Student: The target is a bacterial nucleotidyltransferase family protein, or possibly one domain of it: MSIAKKNGNRGARSARGNPELARAKRILHKHLPELRERYSVKTLGVFGSYVRGEQKKKSDLDLLIEFEQTPTLLEFVHLKRHLGDLVGIPVDLVLKKTLKPHIGRYILAEVVPIA

The starting antibody Fv is: VH: QVQLPESGPRLVKPSETLSLTCSVSGESITNSKNRWTWIRQHPGKGLEWIGNINSSGITLYSPSLKTRLTISIDTSKNQFYLRLNSATAADTAVYYCARAHLRRILDLMPHRIMDVWGQGTTVTVSS VL: DIVMTQSPLSLPVTPGEPASISCRSSQSLLDIFGQYVLDWYLQKPGQSPQLLIYLVSNRASGVPDRFSGSGSGTYFTLKISRVEAEDVGVYYCMQSVKSPRTFGQGTKVEIK

Here is the predicted structure of the unmutated complex.
Amino acid sequence: MSIAKKNGNRGARSARGNPELARAKRILHKHLPELRERYSVKTLGVFGSYVRGEQKKKSDLDLLIEFEQTPTLLEFVHLKRHLGDLVGIPVDLVLKKTLKPHIGRYILAEVVPIA
Amino acid sequence: QVQLPESGPRLVKPSETLSLTCSVSGESITNSKNRWTWIRQHPGKGLEWIGNINSSGITLYSPSLKTRLTISIDTSKNQFYLRLNSATAADTAVYYCARAHLRRILDLMPHRIMDVWGQGTTVTVSS
Amino acid sequence: DIVMTQSPLSLPVTPGEPASISCRSSQSLLDIFGQYVLDWYLQKPGQSPQLLIYLVSNRASGVPDRFSGSGSGTYFTLKISRVEAEDVGVYYCMQSVKSPRTFGQGTKVEIK
Repeated sequence: MSIAKKNGNRGARSARGNPELARAKRILHKHLPELRERYSVKTLGVFGSYVRGEQKKKSDLDLLIEFEQTPTLLEFVHLKRHLGDLVGIPVDLVLKKTLKPHIGRYILAEVVPIA
Repeated sequence: QVQLPESGPRLVKPSETLSLTCSVSGESITNSKNRWTWIRQHPGKGLEWIGNINSSGITLYSPSLKTRLTISIDTSKNQFYLRLNSATAADTAVYYCARAHLRRILDLMPHRIMDVWGQGTTVTVSS
Repeated sequence: DIVMTQSPLSLPVTPGEPASISCRSSQSLLDIFGQYVLDWYLQKPGQSPQLLIYLVSNRASGVPDRFSGSGSGTYFTLKISRVEAEDVGVYYCMQSVKSPRTFGQGTKVEIK
């Protein structure tokens, strides 16, 4: 196995070699101003199977989110649905502050920021 | 109560930078329910939203101004700022700062209102 | 950008009579919670704008009940049931459902 193939595959495939991920990122980035101003989103990133290139047809898009103002449960549920409608894929929305230390370490290491 | 006086030069030459300060009194600029906002009003015309900033420094800019626009915040001075590079006559306006306050209304649904405004400062861009 | 169009742009009124201002948007102002995100501001002569009505129909603190708002979708109305001299100024609608926030052109209300 060539060193160049292994090195090049790790970065490029996670973002540019995965057209489904690239599309989702473009859509979410386009909507960042709305998300920030109306819904108090501080940071938004993608993690999980889509980042690792392991997604299947039925896979949810895993999003890690942080808020300037903690939402109510109603706000969170509506925003989760809204994000899914925007990207056309069911969304699993995870609050950054609820990450447990062990699992959270792995998620934070792989997350690809939208902003 | 909460007040938002604007200050800065009233005359700016074309191609120079328009710079304004909004001083927040009566409330801490670090309140996370607020985004600190700049709005302008051209002579004989209506209001135009320019952009805003929160206490963490996260900005939102009008797309039409984005390439020339910087909004910044200094929490130790309780102030936020507007810089608009490469000024032209089209930037002549009354400039307002405003507090865009997050409320939760009807079953705790969020809505952001501009409930406190500064007095406005006129900036003229001319040779 | 969502374009906001007010009508009329100039509204001379006689004190004691009603006034009505309309505001149309180029697209729906409905948010994900099912509310229309349309606010009204009043700028009295020589003053800064002040919030008058939020979310279509809710009066801001201290706003007299002669002011009312209504509407849905892309068409909204501000009504003053009996105009008083202190009501003169420029009225603006503003949407904040999408960035950037955009205002109507303003309706100048003045005593004839």

Where does it sit?

Tutor: On helical residues from Pro33 to Tyr39 and from Leu74 to His82, plus loop residues Ser40 and Glu68 to Thr72, and Lys42 on a strand. All structures and binding outcomes here are computed, not measured. Numbering is sequential along each chain. Antibody residues carry VH or VL, and unlabelled residues are the target's.

Student: What does VH R104Q do?

Tutor: VH Arg104, in CDR-H3, forms a salt bridge with Glu75 and hydrogen-bonds to the Thr70 backbone. The mutation is predicted to be damaging. Glutamine hydrogen-bonds to Glu75 but loses the backbone bond, and a neutral amide probably cannot replace the charge pairing.

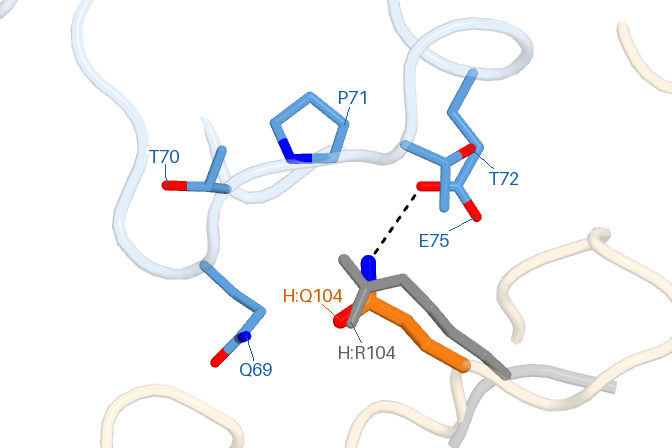
VH R104Q near Thr70 and Glu75, with the old side chain gray, the new one orange and target residues blue. The close-ups each come from a single predicted structure, whose polar contacts are dashed; only those that persist from model to model count as bonds in the text.

Student: How about VH R104W and P110R with VL I32P?

Tutor: Like VH Arg104, VH Pro110 lies against Glu75. VL Ile32, in CDR-L1, contacts Tyr39, His78 and His82. Computed binding goes down. The tryptophan rests on Thr72 and Glu75, the new arginine takes over the salt bridge, and the new proline touches only His82. Supplying the charge from elsewhere seems insufficient here, though the three effects cannot be separated.

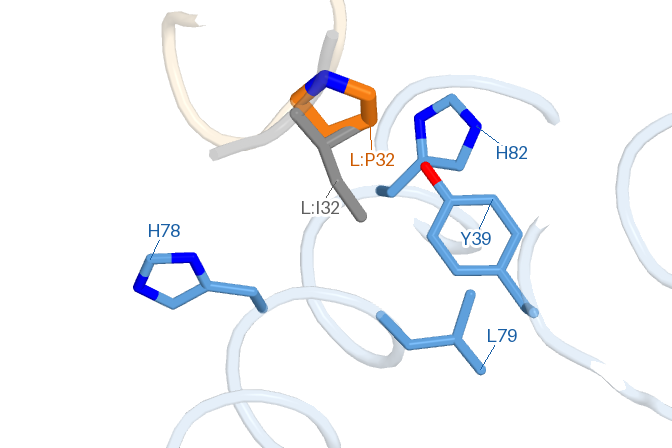
VL I32P beside Tyr39, His78, Leu79 and His82.

Student: And VH N54H?

Tutor: VH Asn54, in CDR-H2, hydrogen-bonds to Glu68. The swap is predicted to be advantageous, and this variant becomes the parent sequence. Histidine lies against Glu68 without that bond, so its broader ring may simply cover the spot better.

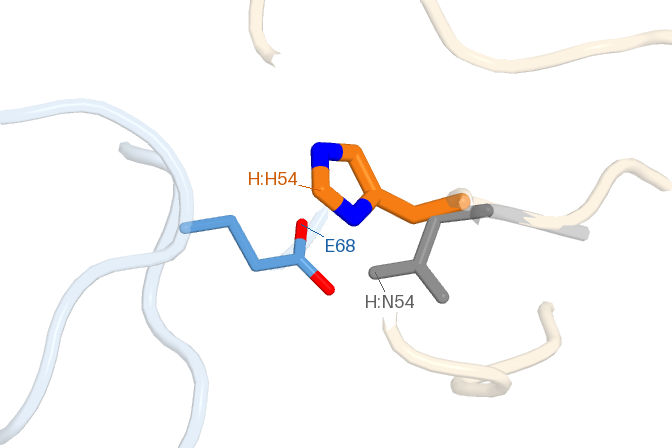
VH N54H next to Glu68.

Student: What happens with VH L60Q?

Tutor: VH Leu60, also in CDR-H2, nestles against Pro33, Arg36 and Glu37. Computed binding falls sharply. Glutamine gains a hydrogen bond to the Pro33 backbone but leaves the other two residues. Their side chains have nonpolar stems, which a leucine probably suits better.

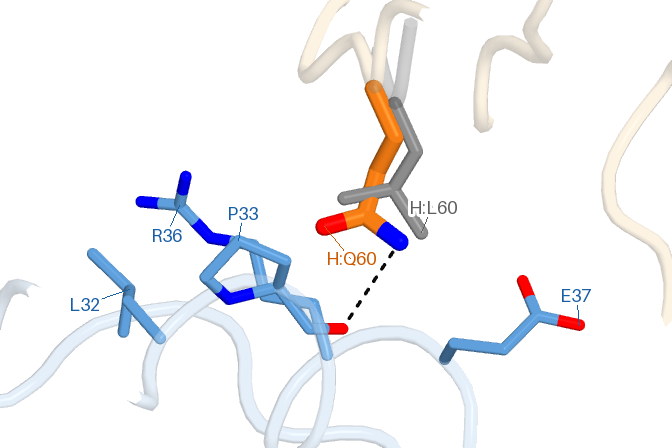
VH L60Q among Pro33, Arg36 and Glu37.

Student: Suppose we combine VH I58D, VH R104T and VL K98R?

Tutor: VH Ile58 leans on Arg36 and Lys42, VH Arg104 pairs with Glu75, and VL Lys98 just grazes Glu34. The combination is computed to be very unfavorable. The aspartate pairs with Arg36 but sits near Glu68, and the new arginine pairs with Glu34 but sits near Lys30. Threonine offers Glu75 a hydrogen bond without a charge. Repulsion may therefore offset the new salt bridges while an old one disappears.

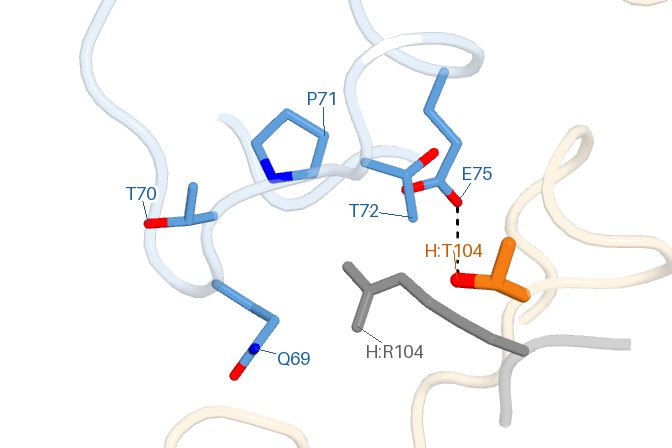
VH R104T near Thr70, Thr72 and Glu75.

Student: What about VL R101Y?

Tutor: VL Arg101, in CDR-L3, makes a salt bridge with Glu37. Replacing it is expected to hurt badly. Tyrosine still touches Glu37, and VH Arg35 and VH Arg112 now pair with that acid. Since they fail to compensate, the position of the charge probably matters.

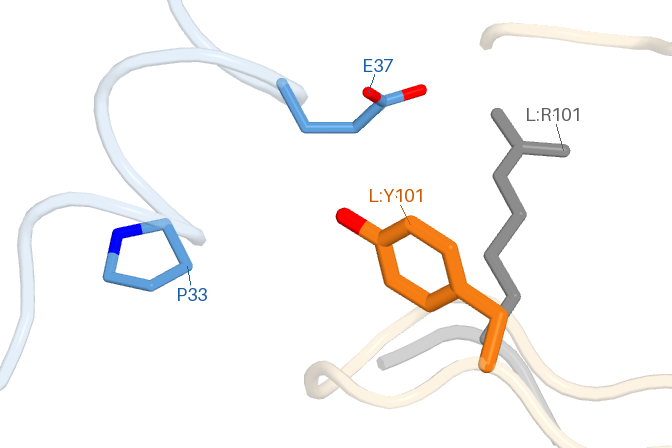
VL R101Y beside Pro33 and Glu37.

Student: How does VH I58W fare with VH R112H?

Tutor: VH Ile58 contacts Arg36 and Lys42, while VH Arg112, in CDR-H3, touches Glu37 and hydrogen-bonds to its backbone. The pair is predicted to destabilize the complex severely. No reliable binding arrangement emerges, so contacts cannot explain it. Added bulk or the lost arginine could be responsible.

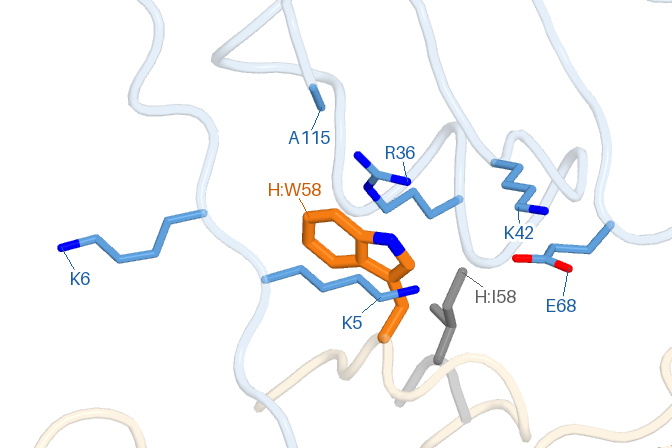
VH I58W with target residues including Arg36, Lys42 and Glu68.

Student: And VH L108K?

Tutor: In this parent sequence, VH Leu108 rests on Leu74. Computed binding goes down. Lysine finds no lasting contact, and VL Phe33 slips off Leu74 and Glu75. A charged group is presumably a poor neighbor for that nonpolar leucine.

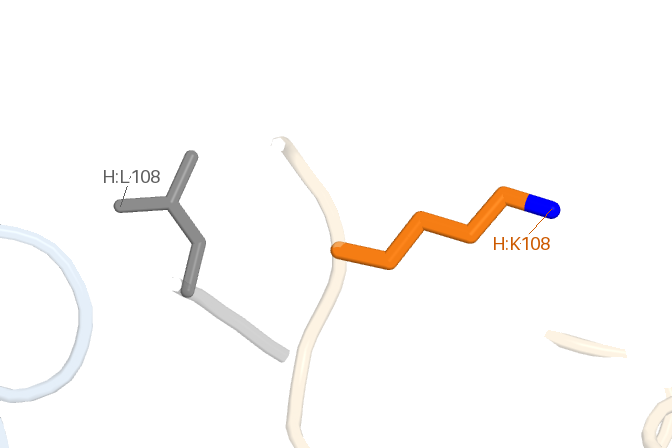
VH L108K, with the old binder laid onto the new pose and no target residue near enough to draw.

Student: What comes of VH I58W and L102Y with VL F33E?

Tutor: VH Ile58 sits on Arg36 and Lys42, VH Leu102 on Gln69, and VL Phe33 on Leu74, Glu75 and His78. The set is predicted to be highly damaging, again with no trustworthy placement of the antibody. Both variants with that tryptophan end this way, but neither isolates it. Putting an acid near Glu75 is another plausible cause.

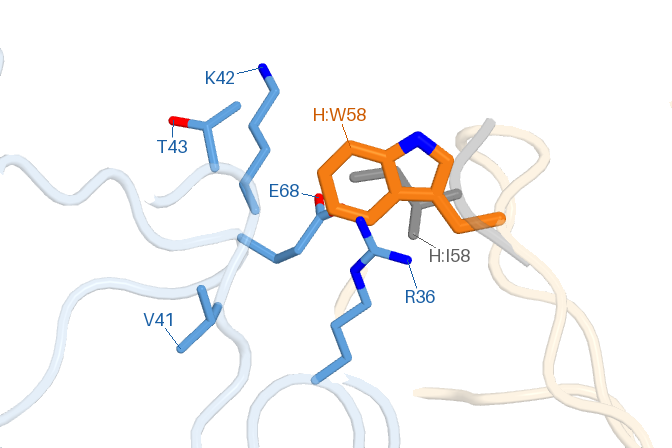
VH I58W near Arg36, Lys42 and Glu68.

Student: What about VH L102Y with VL V37S?

Tutor: VH Leu102, in CDR-H3, touches Gln69, and VL Val37, in CDR-L1, touches Arg38. Together the mutations are computed to be favorable, and both enter the parent sequence. Tyrosine reaches Ser40 as well as Gln69, while serine hydrogen-bonds to Arg38. Wider coverage, a polar partner for the arginine, or both may account for the gain. It also suggests that the previous loss owes more to the tyrosine's companions.

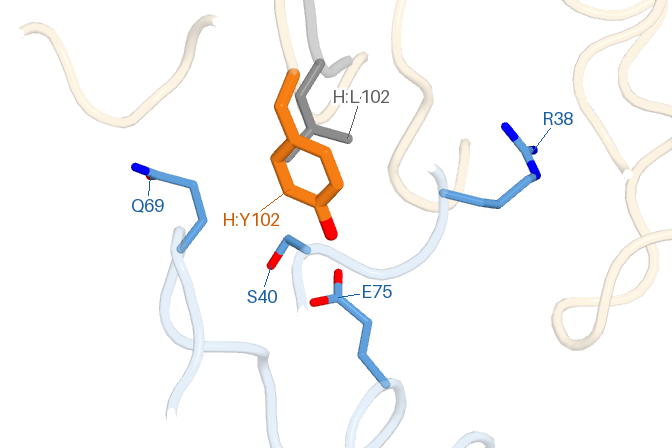
VH L102Y among Arg38, Ser40, Gln69 and Glu75.

Student: And VL I32V?

Tutor: VL Ile32 now fits against Tyr39, His78, Leu79 and His82, with backbone hydrogen bonds to Tyr39 and His78. Shortening it is expected to hurt. Valine keeps Tyr39 and His82 but loses His78 and Leu79, so isoleucine's extra carbon apparently helps fill this patch.

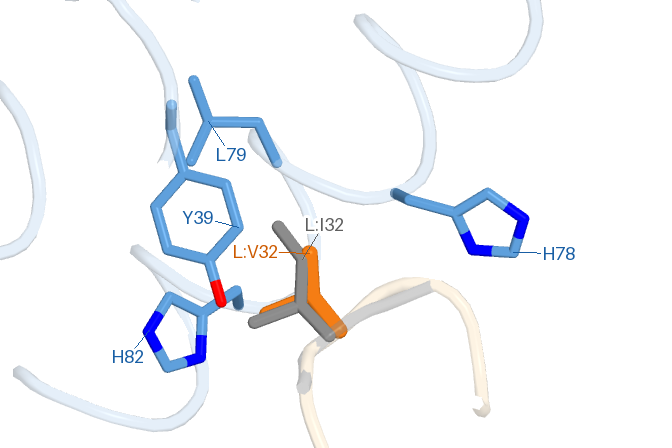
VL I32V against Tyr39, His78, Leu79 and His82.

Student: How about VH K33A and D107G with VL S99M?

Tutor: VH Lys33, in CDR-H1, touches Gln69, VH Asp107 has no consistent partner, and VL Ser99, in CDR-L3, touches Pro33. Computed binding goes up, and all three join the parent sequence. Alanine keeps the Gln69 contact, and glycine makes no steady one. Methionine spreads over Pro33, Glu34 and Glu37, and its backbone hydrogen-bonds to Glu34. That coverage is a plausible reason, though removing an aspartate near an acidic site could also contribute.

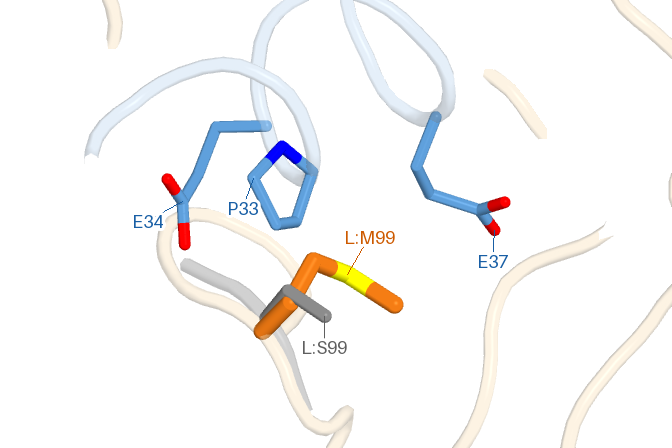
VL S99M beside Pro33, Glu34 and Glu37.

Student: What does VL M99N do?

Tutor: It replaces the methionine lying across Pro33, Glu34 and Glu37, and is predicted to destabilize the complex strongly. Asparagine keeps the backbone bond to Glu34 but none of the packing. This points to the long nonpolar side chain as the valuable part.

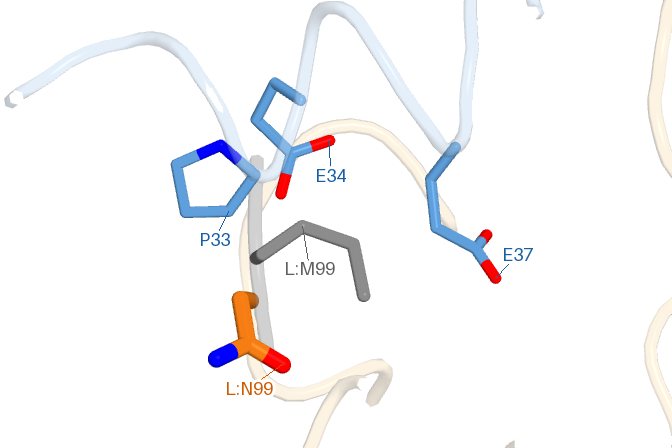
VL M99N next to Pro33, Glu34 and Glu37.

Student: And VH R104Q in the current parent sequence?

Tutor: VH Arg104 still engages Glu75 and the Thr70 backbone. The change is computed to be very unfavorable. This time glutamine keeps the Thr70 bond and adds one to Gln69, which makes the missing salt bridge the likeliest cause.

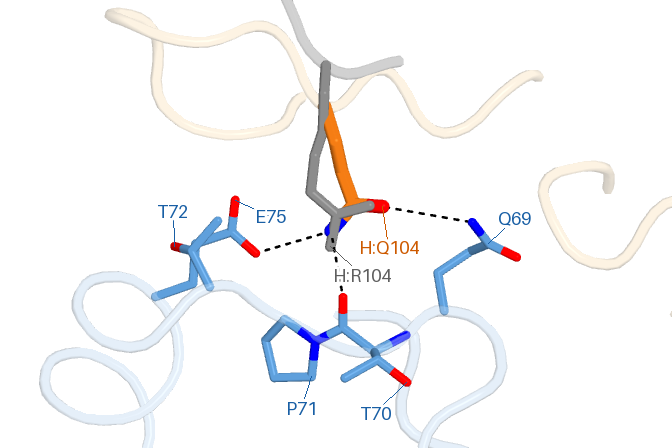
VH R104Q near Gln69, Thr70 and Glu75.

Student: What happens with VH R35H, N52R and L60R?

Tutor: VH Arg35 pairs with Glu68, although it lies near the like-charged Arg36. VH Asn52 hydrogen-bonds to Glu37, and VH Leu60 covers Pro33, Arg36 and Glu37. Computed binding drops steeply. Histidine hydrogen-bonds to Glu37 and Glu68, and VH Arg52 pairs with Glu37, but VH Arg60 touches only Pro33. That shrinking contact echoes VH L60Q, though any of the three may share the blame.

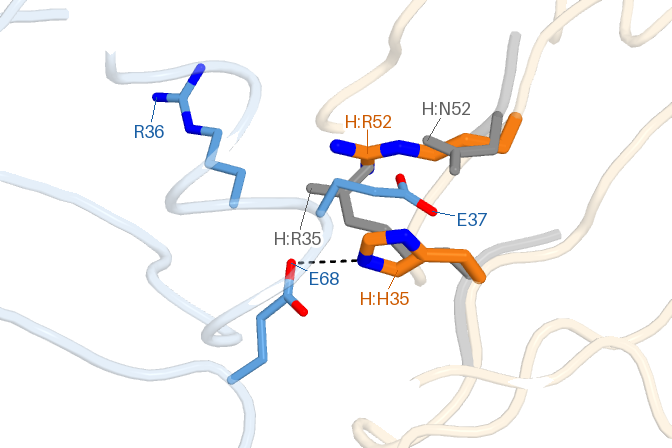
VH R35H and N52R around Arg36, Glu37 and Glu68.

Student: How about VH R112Y with VL M99S?

Tutor: VH Arg112 touches Glu37, hydrogen-bonds to its backbone and now also pairs with Glu68. VL Met99 spans Pro33, Glu34 and Glu37. The two mutations are expected to hurt considerably. Tyrosine merely rests on Glu37, and serine reaches only Pro33. The lost polar links and the lost packing could each matter.

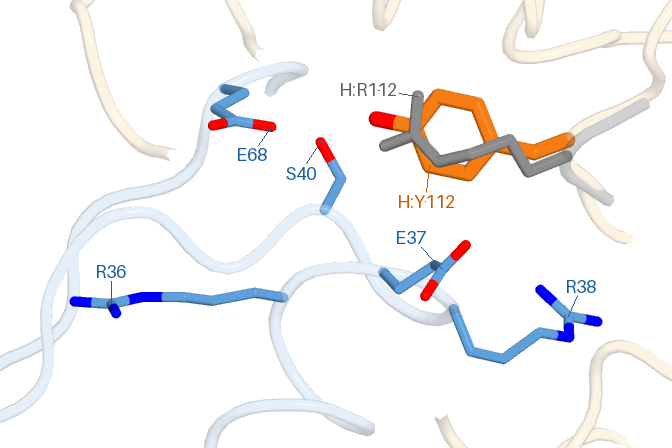
VH R112Y near Glu37, Arg38 and Glu68.

Student: And VH H54Q, Y102L and P110S?

Tutor: VH His54 lies on Glu68, VH Tyr102 on Tyr39, Ser40 and Gln69, and VH Pro110 on Glu75. This variant is predicted to be severely damaging. Glutamine only brushes Arg36 and Glu68, leucine retains just Gln69, and serine hydrogen-bonds to Glu75. The new bonds seem not to repay the contacts lost with the rings, though no single mutation can be blamed.

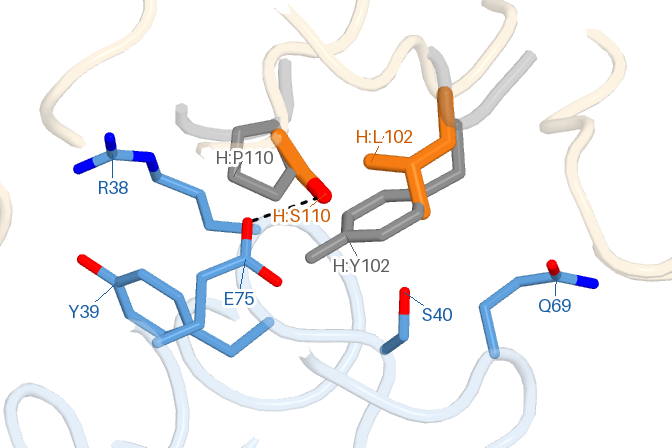
VH Y102L and P110S among Tyr39, Ser40, Gln69 and Glu75.

Student: Which design comes out best overall?

Tutor: The one carrying VH K33A, N54H, L102Y and D107G with VL V37S and S99M. Its interface is modelled with confidence, and its predicted binding is far better than at the start. Its sequence is: VH: QVQLPESGPRLVKPSETLSLTCSVSGESITNSANRWTWIRQHPGKGLEWIGNIHSSGITLYSPSLKTRLTISIDTSKNQFYLRLNSATAADTAVYYCARAHYRRILGLMPHRIMDVWGQGTTVTVSS VL: DIVMTQSPLSLPVTPGEPASISCRSSQSLLDIFGQYSLDWYLQKPGQSPQLLIYLVSNRASGVPDRFSGSGSGTYFTLKISRVEAEDVGVYYCMQSVKMPRTFGQGTKVEIK

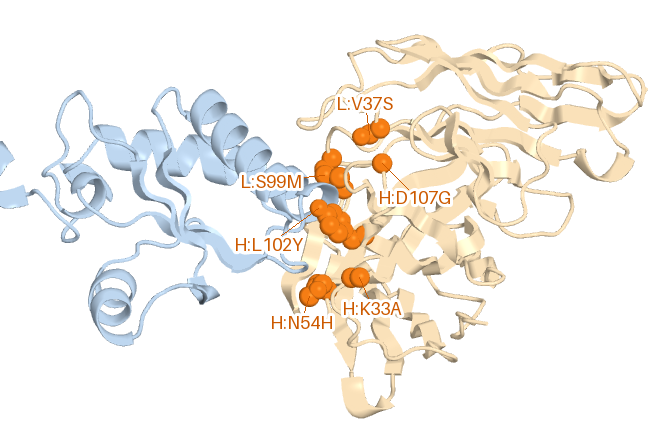
The whole final complex, with the target pale blue, the binder pale orange and side chains that differ from the start as orange spheres.

Student: So what does this target want from a binder?

Tutor: The predictions favor well-placed positive charges facing its acids, above all VH Arg104 at Glu75 and VL Arg101 at Glu37. VH Arg112, near Glu37 and Glu68, looks worth keeping too, though it is never changed alone.

They also favor nonpolar side chains with enough reach: VH Leu60 and VL Met99 around Pro33 and Glu37, and VL Ile32 among Tyr39, His78, Leu79 and His82. Histidine at VH 54 suits Glu68. Tyrosine at VH 102, by Ser40 and Gln69, and serine at VL 37, by Arg38, are favored as a pair.

They argue against neutralizing those arginines, shortening the nonpolar side chains or making them polar, and putting lysine at VH 108 beside Leu74. Tryptophan or aspartate at VH 58 is suspect, on evidence from combinations only. In these predictions, a new hydrogen bond or salt bridge seldom makes up for lost packing or a lost charge pair.